Mutational analysis of a nanobody against an Arthrobacter universal stress protein

The target is a universal stress protein from Arthrobacter: MVEPAQFKKIVVGVDGSDSSVQALLQAQALAVPLGATLEAVTCWEIPQLYDRYVVLQADDFRDSAEKVQQDALTRAFGNEVPRNVTARLVHGSPKSALIEESKSASMLVLGRRGHGRFAGHLFGSVSSSLVVHAHCPVLVVQLPDAGEASSA

The starting nanobody, numbered sequentially along its chain, is: QVQLVESGGGSVQPGESLRLSCQASGRTFSELAMAWYRQAPGKQRELVARIYRNGFELYGDSAWGRFTISRDNTRNTVYLQMTSLNVEDTAVYYCNGRRYSGPYGDYEEEYWGRGTQVTVSS

Co-folded model of the target and the binder:
């Protein structure tokens, strides 16, 4: 018998990619029947190279991550984000942050990186690392085949 | 124009709770995303929590698991319920309001309160 406390929270890594939007949708489809909350986590950091060349404020990188996260949530849920969904911005690398989040999560849900061209988004190396190092079950969500969408 | 006035700050001991309030003037409160930021001595200002027009909540590192943001559009007030306070929570807490333009996170207007001091000491 699974204790109710073990299925309290599902964490989704969100980097703004199409696969992370799909991850939000599939995570919510699981969260509702399980009675779980859904926590969308987006990471931000100040790249060390940028720190050397430009005086940058943390606000700029944090606001950019918030923007990416809000766009992903809107693409997944529209203007009415479900009540069981909350968001979090975490300062740090995705690997370290999501490993840490896995310690309190019932499940992590991640998008698998396809042949996308977004730099700085969640990569296959992050999902591969979390499958090995996470402290909870990991679900990796794959985008539908893009070729099938064009045949209609 | 929008004016933001914080209240509820003060001195407490570790482990105690506080509830901050921010009263907004004007008729546009329900159109704003409201937030709490904080700045501790010698540190950069950080986002504690934001609550959007539709009630969606976003939390920063420092708030997760201990703090809850909420809003009451009928009283033009945003709240921050803080529990399990520790010394690292000592800071000036600022109320913030933003009018976002569209779904992509750009904002047209931003308002700040004067801040309220929270001090946690044993």
């Amino acid at each position: 018998m699974v204790e109710p406390a073990q299925f309290k929270k599902i964490v989704v890594g969100v980097d703004g990619s199409d696969s992370s939007v799909q991850a939000l949708l599939q995570a919510q489809a699981l969260a509702v029947p399980l009675g779980a909350t859904l926590e969308a986590v987006t990471c931000w950091e100040i790249p060390q190279l940028y720190d050397r060349y430009v005086v940058l404020q943390a606000d700029d990188f944090r606001d950019s991550a918030e923007k990416v996260q809000q766009d992903a949530l809107t693409r997944a849920f529209g203007n009415e984000v479900p009540r069981n969904v909350t968001a979090r911005l975490v300062h740090g690398s995705p690997k370290s942050a999501l490993i840490e989040e896995s310690k309190s999560a019932s499940m992590l849900v991640l998008g698998r990186r396809g042949h996308g061209r977004f730099a700085g988004h969640l990569f296959g190396s992050v999902s591969s690392s979390l499958v090995v190092h996470a402290h909870c079950p990991v679900l990796v969500v794959q985008l539908p085949d893009a070729g099938e969408a064009s045949s209609a | 124009q929008v004016q933001l006035v914080e209240s509820g700050g003060g001195s407490v001991q570790p482990g105690e709770s506080l509830r901050l309030s921010c009263q907004a003037s004007g008729r546009t409160f329900s159109e704003l995303a409201m937030a709490w930021y904080r700045q501790a001595p010698g540190k950069q200002r950080e986002l504690v929590a934001r609550i959007y027009r539709n009630g969606f909540e976003l939390y920063g590192d420092s708030a997760w698991g201990r703090f809850t943001i909420s809003r009451d559009n009928t009283r033009n007030t945003v709240y921050l319920q803080m529990t399990s306070l520790n010394v690292e929570d000592t800071a000036v807490y600022y109320c913030n309001g933003r009018r976002y333009s569209g779904p992509y996170g750009d904002y047209e207007e931003e308002y700040w309160g004067r801040g309220t001091q929270v001090t946690v000491s044993s």

All structures and binding outcomes described here are predicted rather than measured.

The first round makes the mutation P103N in CDR3, where the binder's Pro103 grazes the target's helical Gln70, Asp71 and Thr74. The variant's engagement with the target likely intensifies, and it becomes the running best. Asn103 only brushes target Asn79, but the binder's Tyr104 gains hydrogen bonds to target Asp71 and Thr74, while its Tyr100 loses one to target Glu66. Removing the rigid proline may let the loop settle against the helix.

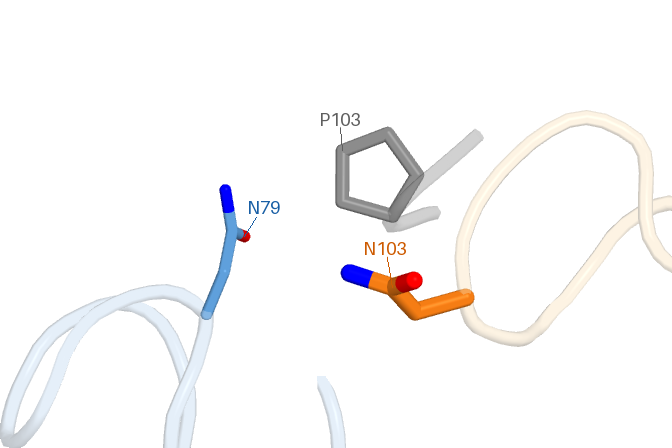
P103N near target Asn79, with the old side chain gray, the new one orange and the target blue. These views use one predicted model apiece and draw its polar contacts as dashes; a bond that most other predictions lack is treated as absent in the text.

The second round combines L58N and D106A. In CDR2, Leu58 rests against the target's helical Glu66 and strand residues Ala87, Arg88 and Leu89; in CDR3, Asp106 just reaches target Lys67. With these mutations, the binder is predicted to grip the target far worse, and both are dropped. No reliable complex emerges, perhaps because polar asparagine poorly replaces a packed leucine, although the two effects cannot be separated.

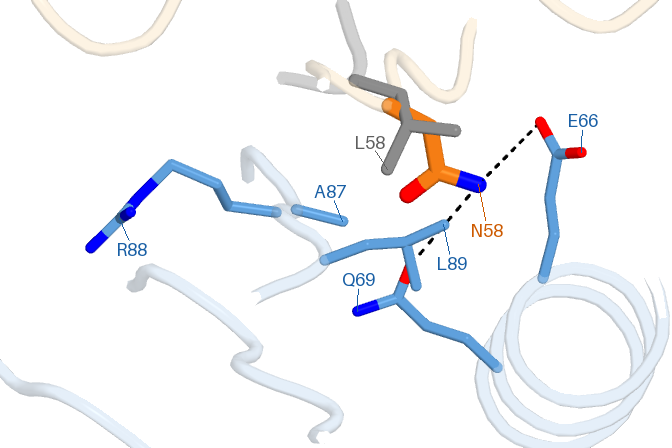
L58N beside target Glu66, Ala87, Arg88 and Leu89.

The third round pairs F56N with N103V. CDR2's Phe56 lies against target Gln70, Leu73, Val81, Val85, Thr86 and Ala87, while Asn103 skims target Asn79. The variant is likely to bind far less avidly than the running best and is set aside. Its placement is uncertain, possibly because asparagine offers little to this largely nonpolar patch.

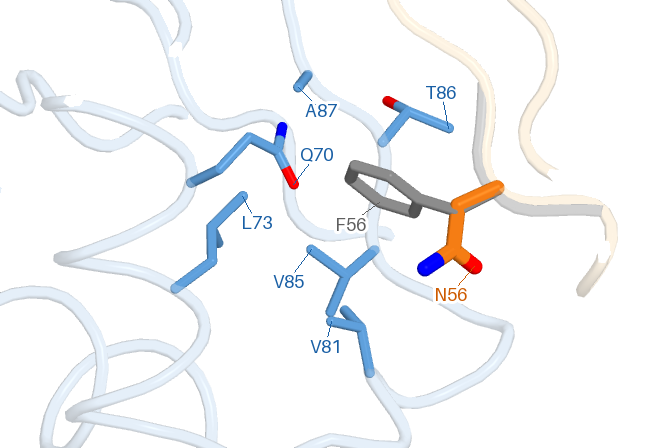
F56N with target Leu73, Val81, Val85 and Thr86.

The fourth round tries F56L at the same patch, together with Y104W. The binder's Tyr104 leans on target Gln70, Asp71 and Thr74, hydrogen bonding to the latter two. The pair is expected to improve binding and is carried forward. Leu56 packs against only Val85 and Thr86, and Trp104 grazes Gln70 and Asp71, but the binder's Tyr52, Tyr100 and Asn103 gain hydrogen bonds to target Gln70, Glu66 and Asn79, respectively. These bonds may outweigh the lost contacts, with leucine keeping position 56 nonpolar.

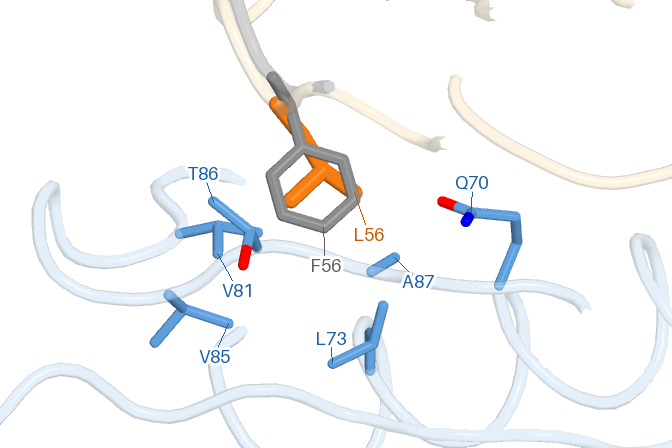
F56L with target Leu73, Val81, Val85 and Thr86.

The fifth round introduces L58P and G105D. Leu58 spans the target's helix and strand, and CDR3's Gly105 lightly meets target Lys67. In terms of predicted binding, this is a large step backward from the running best, which stands. No dependable binding mode appears. Proline could distort the segment in which the binder's Glu57 and Tyr59 pair their backbones with the target strand.

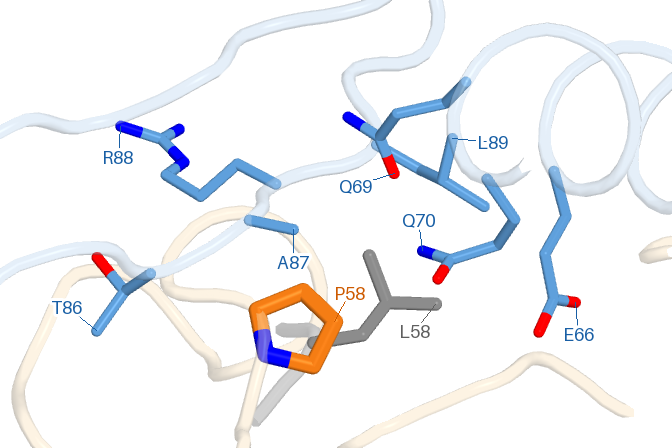
L58P beside target Glu66, Ala87, Arg88 and Leu89.

The sixth round makes R50H and L58W in CDR2. Arg50 forms a salt bridge with target Glu66, which Leu58 also touches. Versus the running best, the variant is probably much the weaker binder, and it is discarded. It cannot be placed with confidence. Histidine, shorter and mostly neutral, would struggle to keep the salt bridge, and tryptophan may crowd the site.

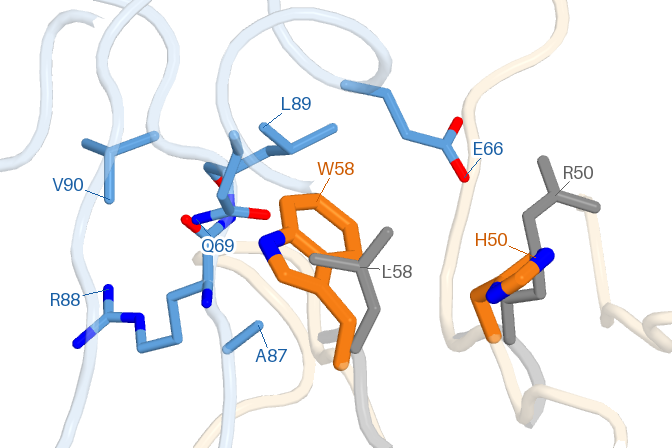
R50H and L58W around target Glu66, Arg88 and Leu89.

The seventh round tests L56I and E57A. Leu56 contacts target Val85 and Thr86, and Glu57 shares a backbone hydrogen bond with target Ala87. The variant's engagement likely fades sharply, so neither mutation is kept. There are no trustworthy new contacts to explain this, and alanine could in principle keep the backbone bond. Isoleucine's branching near the backbone or the loss of glutamate's charge might matter.

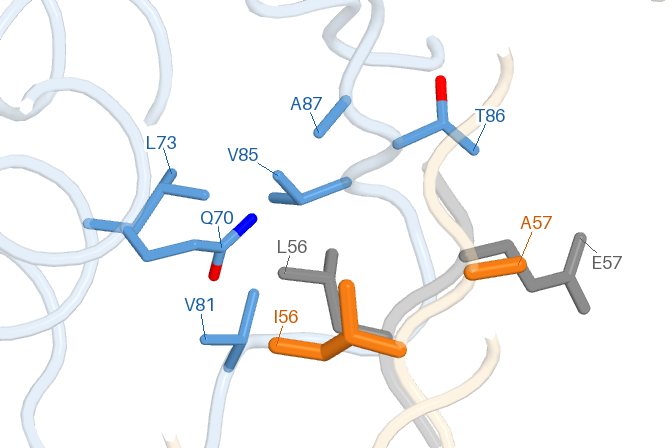
L56I and E57A near target Val85, Thr86 and Ala87.

The eighth round brings W104S and D106E to CDR3. Trp104 grazes target Gln70 and Asp71, and Asp106 at this stage forms a salt bridge with target Lys67. With these mutations, the binder is modelled to grip the target better and becomes the running best. Ser104 brushes Lys67 and Asp71, and Glu106 packs against Lys67 without the salt bridge. Target Glu66 meanwhile gains packing from the binder's Arg50 and a salt bridge from its Arg98. Shedding a bulky, little-used ring may allow a closer fit, though neither mutation is tested alone.

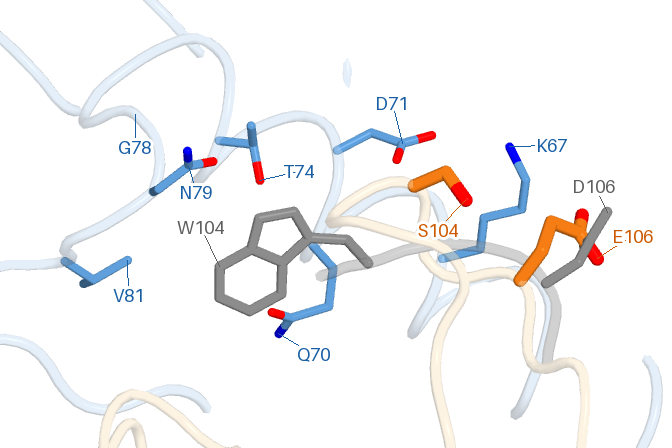
W104S and D106E facing target Lys67, Gln70 and Asp71.

The ninth round combines Y52T and E106L. CDR2's Tyr52 hydrogen bonds to target Glu66 and Gln70, while Glu106 lies along target Lys67. The variant is likely to bind far less avidly than the running best and is not retained. Its bound arrangement is unresolved. Threonine is probably too short to make tyrosine's bonds, and leucine removes a negative charge beside the lysine.

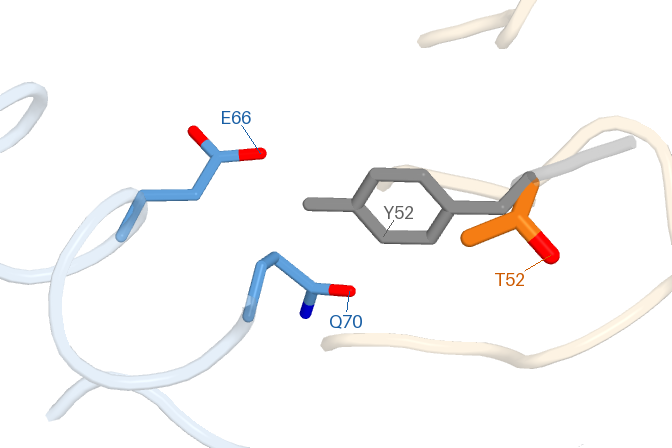
Y52T with target Glu66 and Gln70.

The tenth round pairs R50M with G105K. Arg50 forms its salt bridge with target Glu66, and Gly105 skims target Lys67, Gln70 and Asp71. The pair is expected to weaken binding greatly, and the running best stands. No credible complex results. Methionine cannot replace arginine's charge, and a lysine may be crowded by the helix or repelled by Lys67.

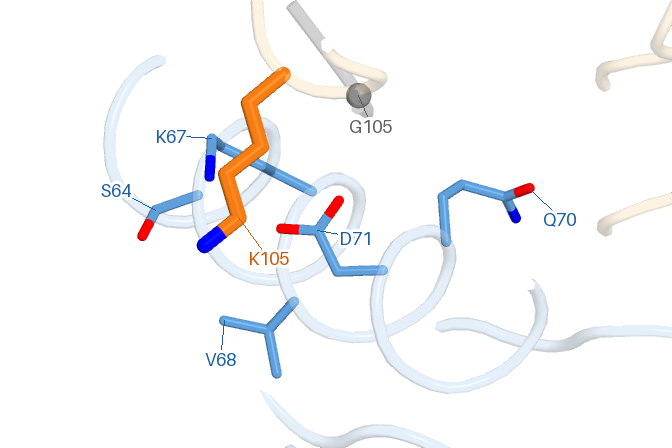
G105K facing target Lys67, Gln70 and Asp71.

The eleventh round makes L58F and G105Q, replacing the leucine between the target's helix and strand and the glycine that skirts that helix. In terms of computed binding, this is a large step backward, and both mutations are dropped. The binder's position is uncertain, but both replacements add bulk where room may be scarce.

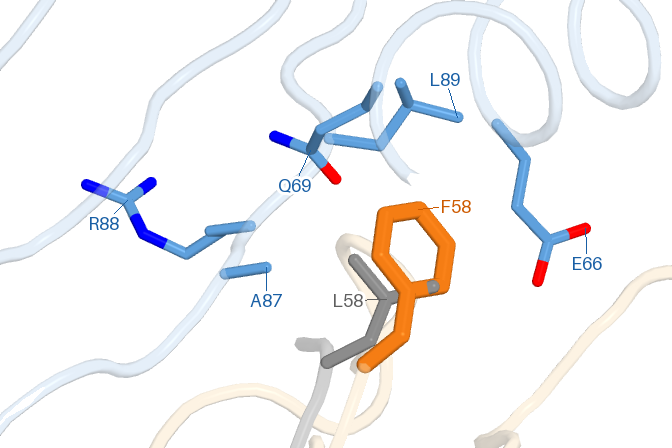
L58F beside target Glu66, Ala87, Arg88 and Leu89.

The twelfth round tries Y52F and L58V. Tyr52 bonds to target Glu66 and Gln70, and Leu58 touches target Glu66 and Ala87 through Leu89. Versus the running best, the variant is probably the weaker binder, and it is set aside. Phe52 still rests on Gln70 but makes neither hydrogen bond, Val58 reaches only Ala87 and Leu89, and the binder's Tyr100 loses its bond to Glu66. The missing hydroxyl and shorter aliphatic chain seem to preserve the binding mode while loosening the contacts around Glu66.

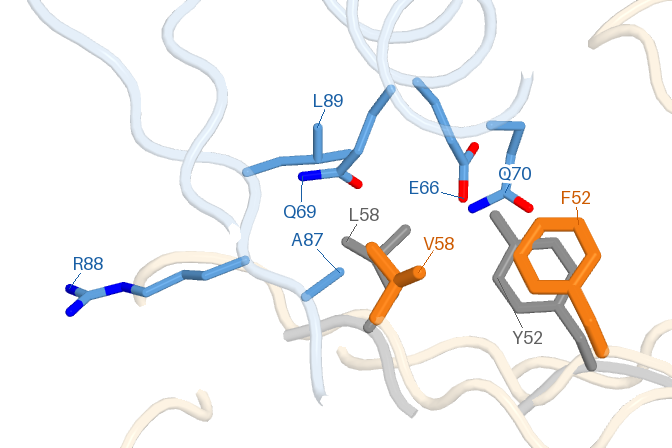
Y52F and L58V with target Glu66, Gln70, Ala87 and Leu89.

The thirteenth round combines R50N and L58W, both at residues that pack against target Glu66. The variant's engagement likely falls steeply, leaving the running best unchanged. No reliable placement is found. Asparagine lacks arginine's reach and charge, although the tryptophan shared with the sixth round could account for both results.

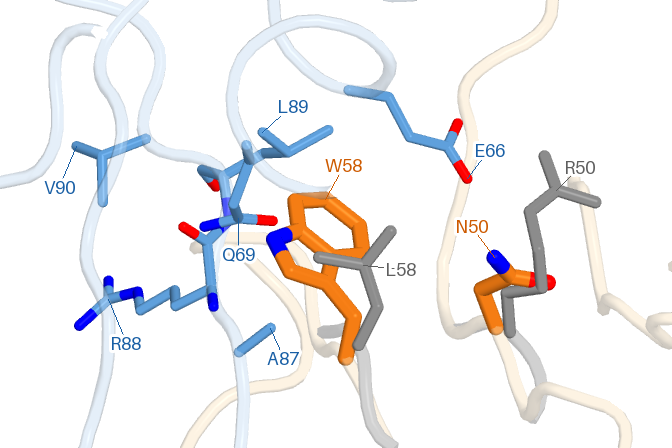
R50N and L58W around target Glu66, Arg88 and Leu89.

The fourteenth round introduces L56F and E57D, where Leu56 contacts target Val85 and Thr86 and Glu57 pairs with the backbone of target Ala87. With these mutations, the binder is predicted to grip the target far worse, and neither is kept. Yet Phe56 regains Leu73, Val81 and Ala87 on the target, and Asp57 keeps the backbone bond, so the contacts do not explain the loss. Since earlier designs accommodate Phe56, aspartate's lower preference for strand conformations is one possible cause.

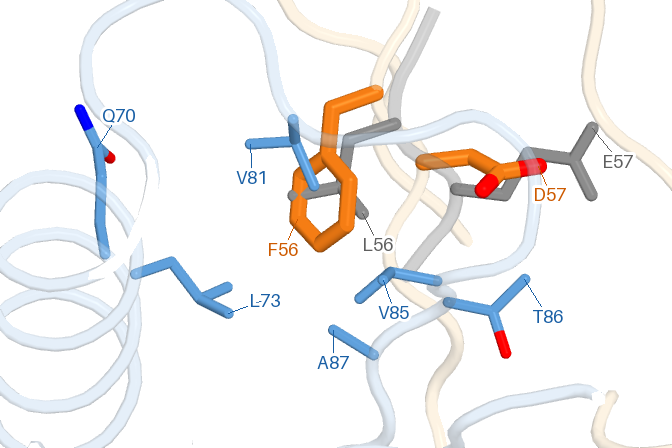
L56F and E57D near target Leu73, Val81, Val85 and Ala87.

The fifteenth round makes R98T and Y100N in CDR3. Arg98 forms salt bridges with target Asp63 and Glu66, and Tyr100 hydrogen bonds to that same glutamate. The variant is likely to bind far less avidly than the running best and is discarded. It has no dependable bound structure, plausibly because short, neutral side chains can neither reach nor complement this acidic patch.

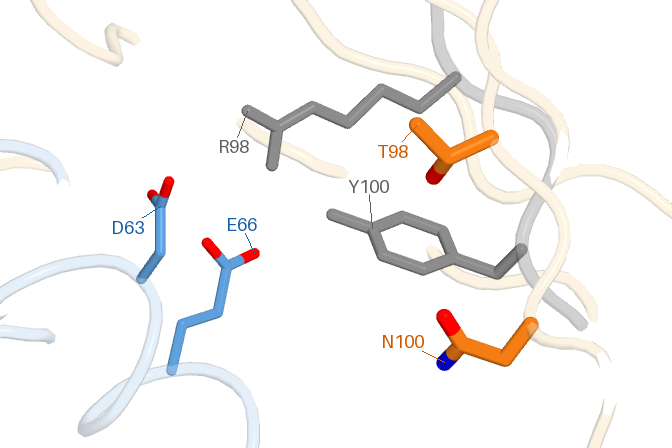
R98T and Y100N with target Asp63 and Glu66.

The best design overall comes from the eighth round. It carries F56L, P103N, Y104S and D106E relative to the starting nanobody and is predicted to bind far better, in a confidently modelled complex: QVQLVESGGGSVQPGESLRLSCQASGRTFSELAMAWYRQAPGKQRELVARIYRNGLELYGDSAWGRFTISRDNTRNTVYLQMTSLNVEDTAVYYCNGRRYSGNSGEYEEEYWGRGTQVTVSS

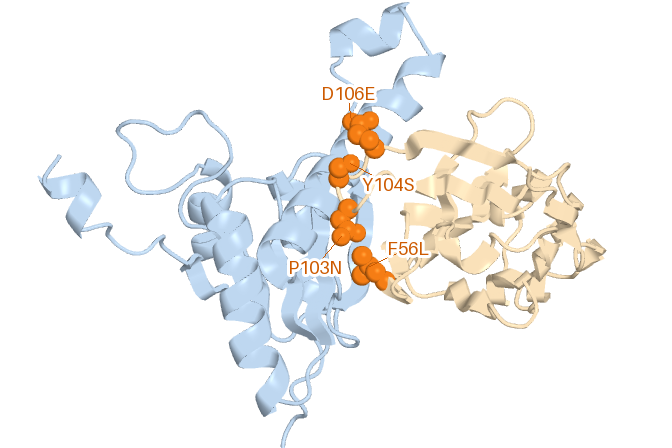
The final complex, with the target pale blue, the binder pale orange and side chains that differ from the start as orange spheres.

The predictions favor a binder that surrounds the target's helical Glu66 with positive charges and hydrogen bond donors: arginines at binder positions 50 and 98, and tyrosines at 52 and 100. Along the target strand, they favor backbone pairing through the binder's Glu57 and Tyr59, with leucines at 56 and 58 for nonpolar packing. Framework residues Leu47, Asp61 and Trp64 and CDR2's Asn54 add contacts but remain untested. In CDR3, the preferred combination is Asn103, which bonds to target Thr74 and Asn79, a small Ser104, Gly105, and Glu106 beside target Lys67.

The predictions disfavor removing the charges or hydroxyls around target Glu66. They also count against changing the size or polarity of the binder's Leu58, making position 56 polar, replacing Glu57 or enlarging Gly105. Because every such mutation is tested alongside another, these cautions are firmer for the pairs than for any single position.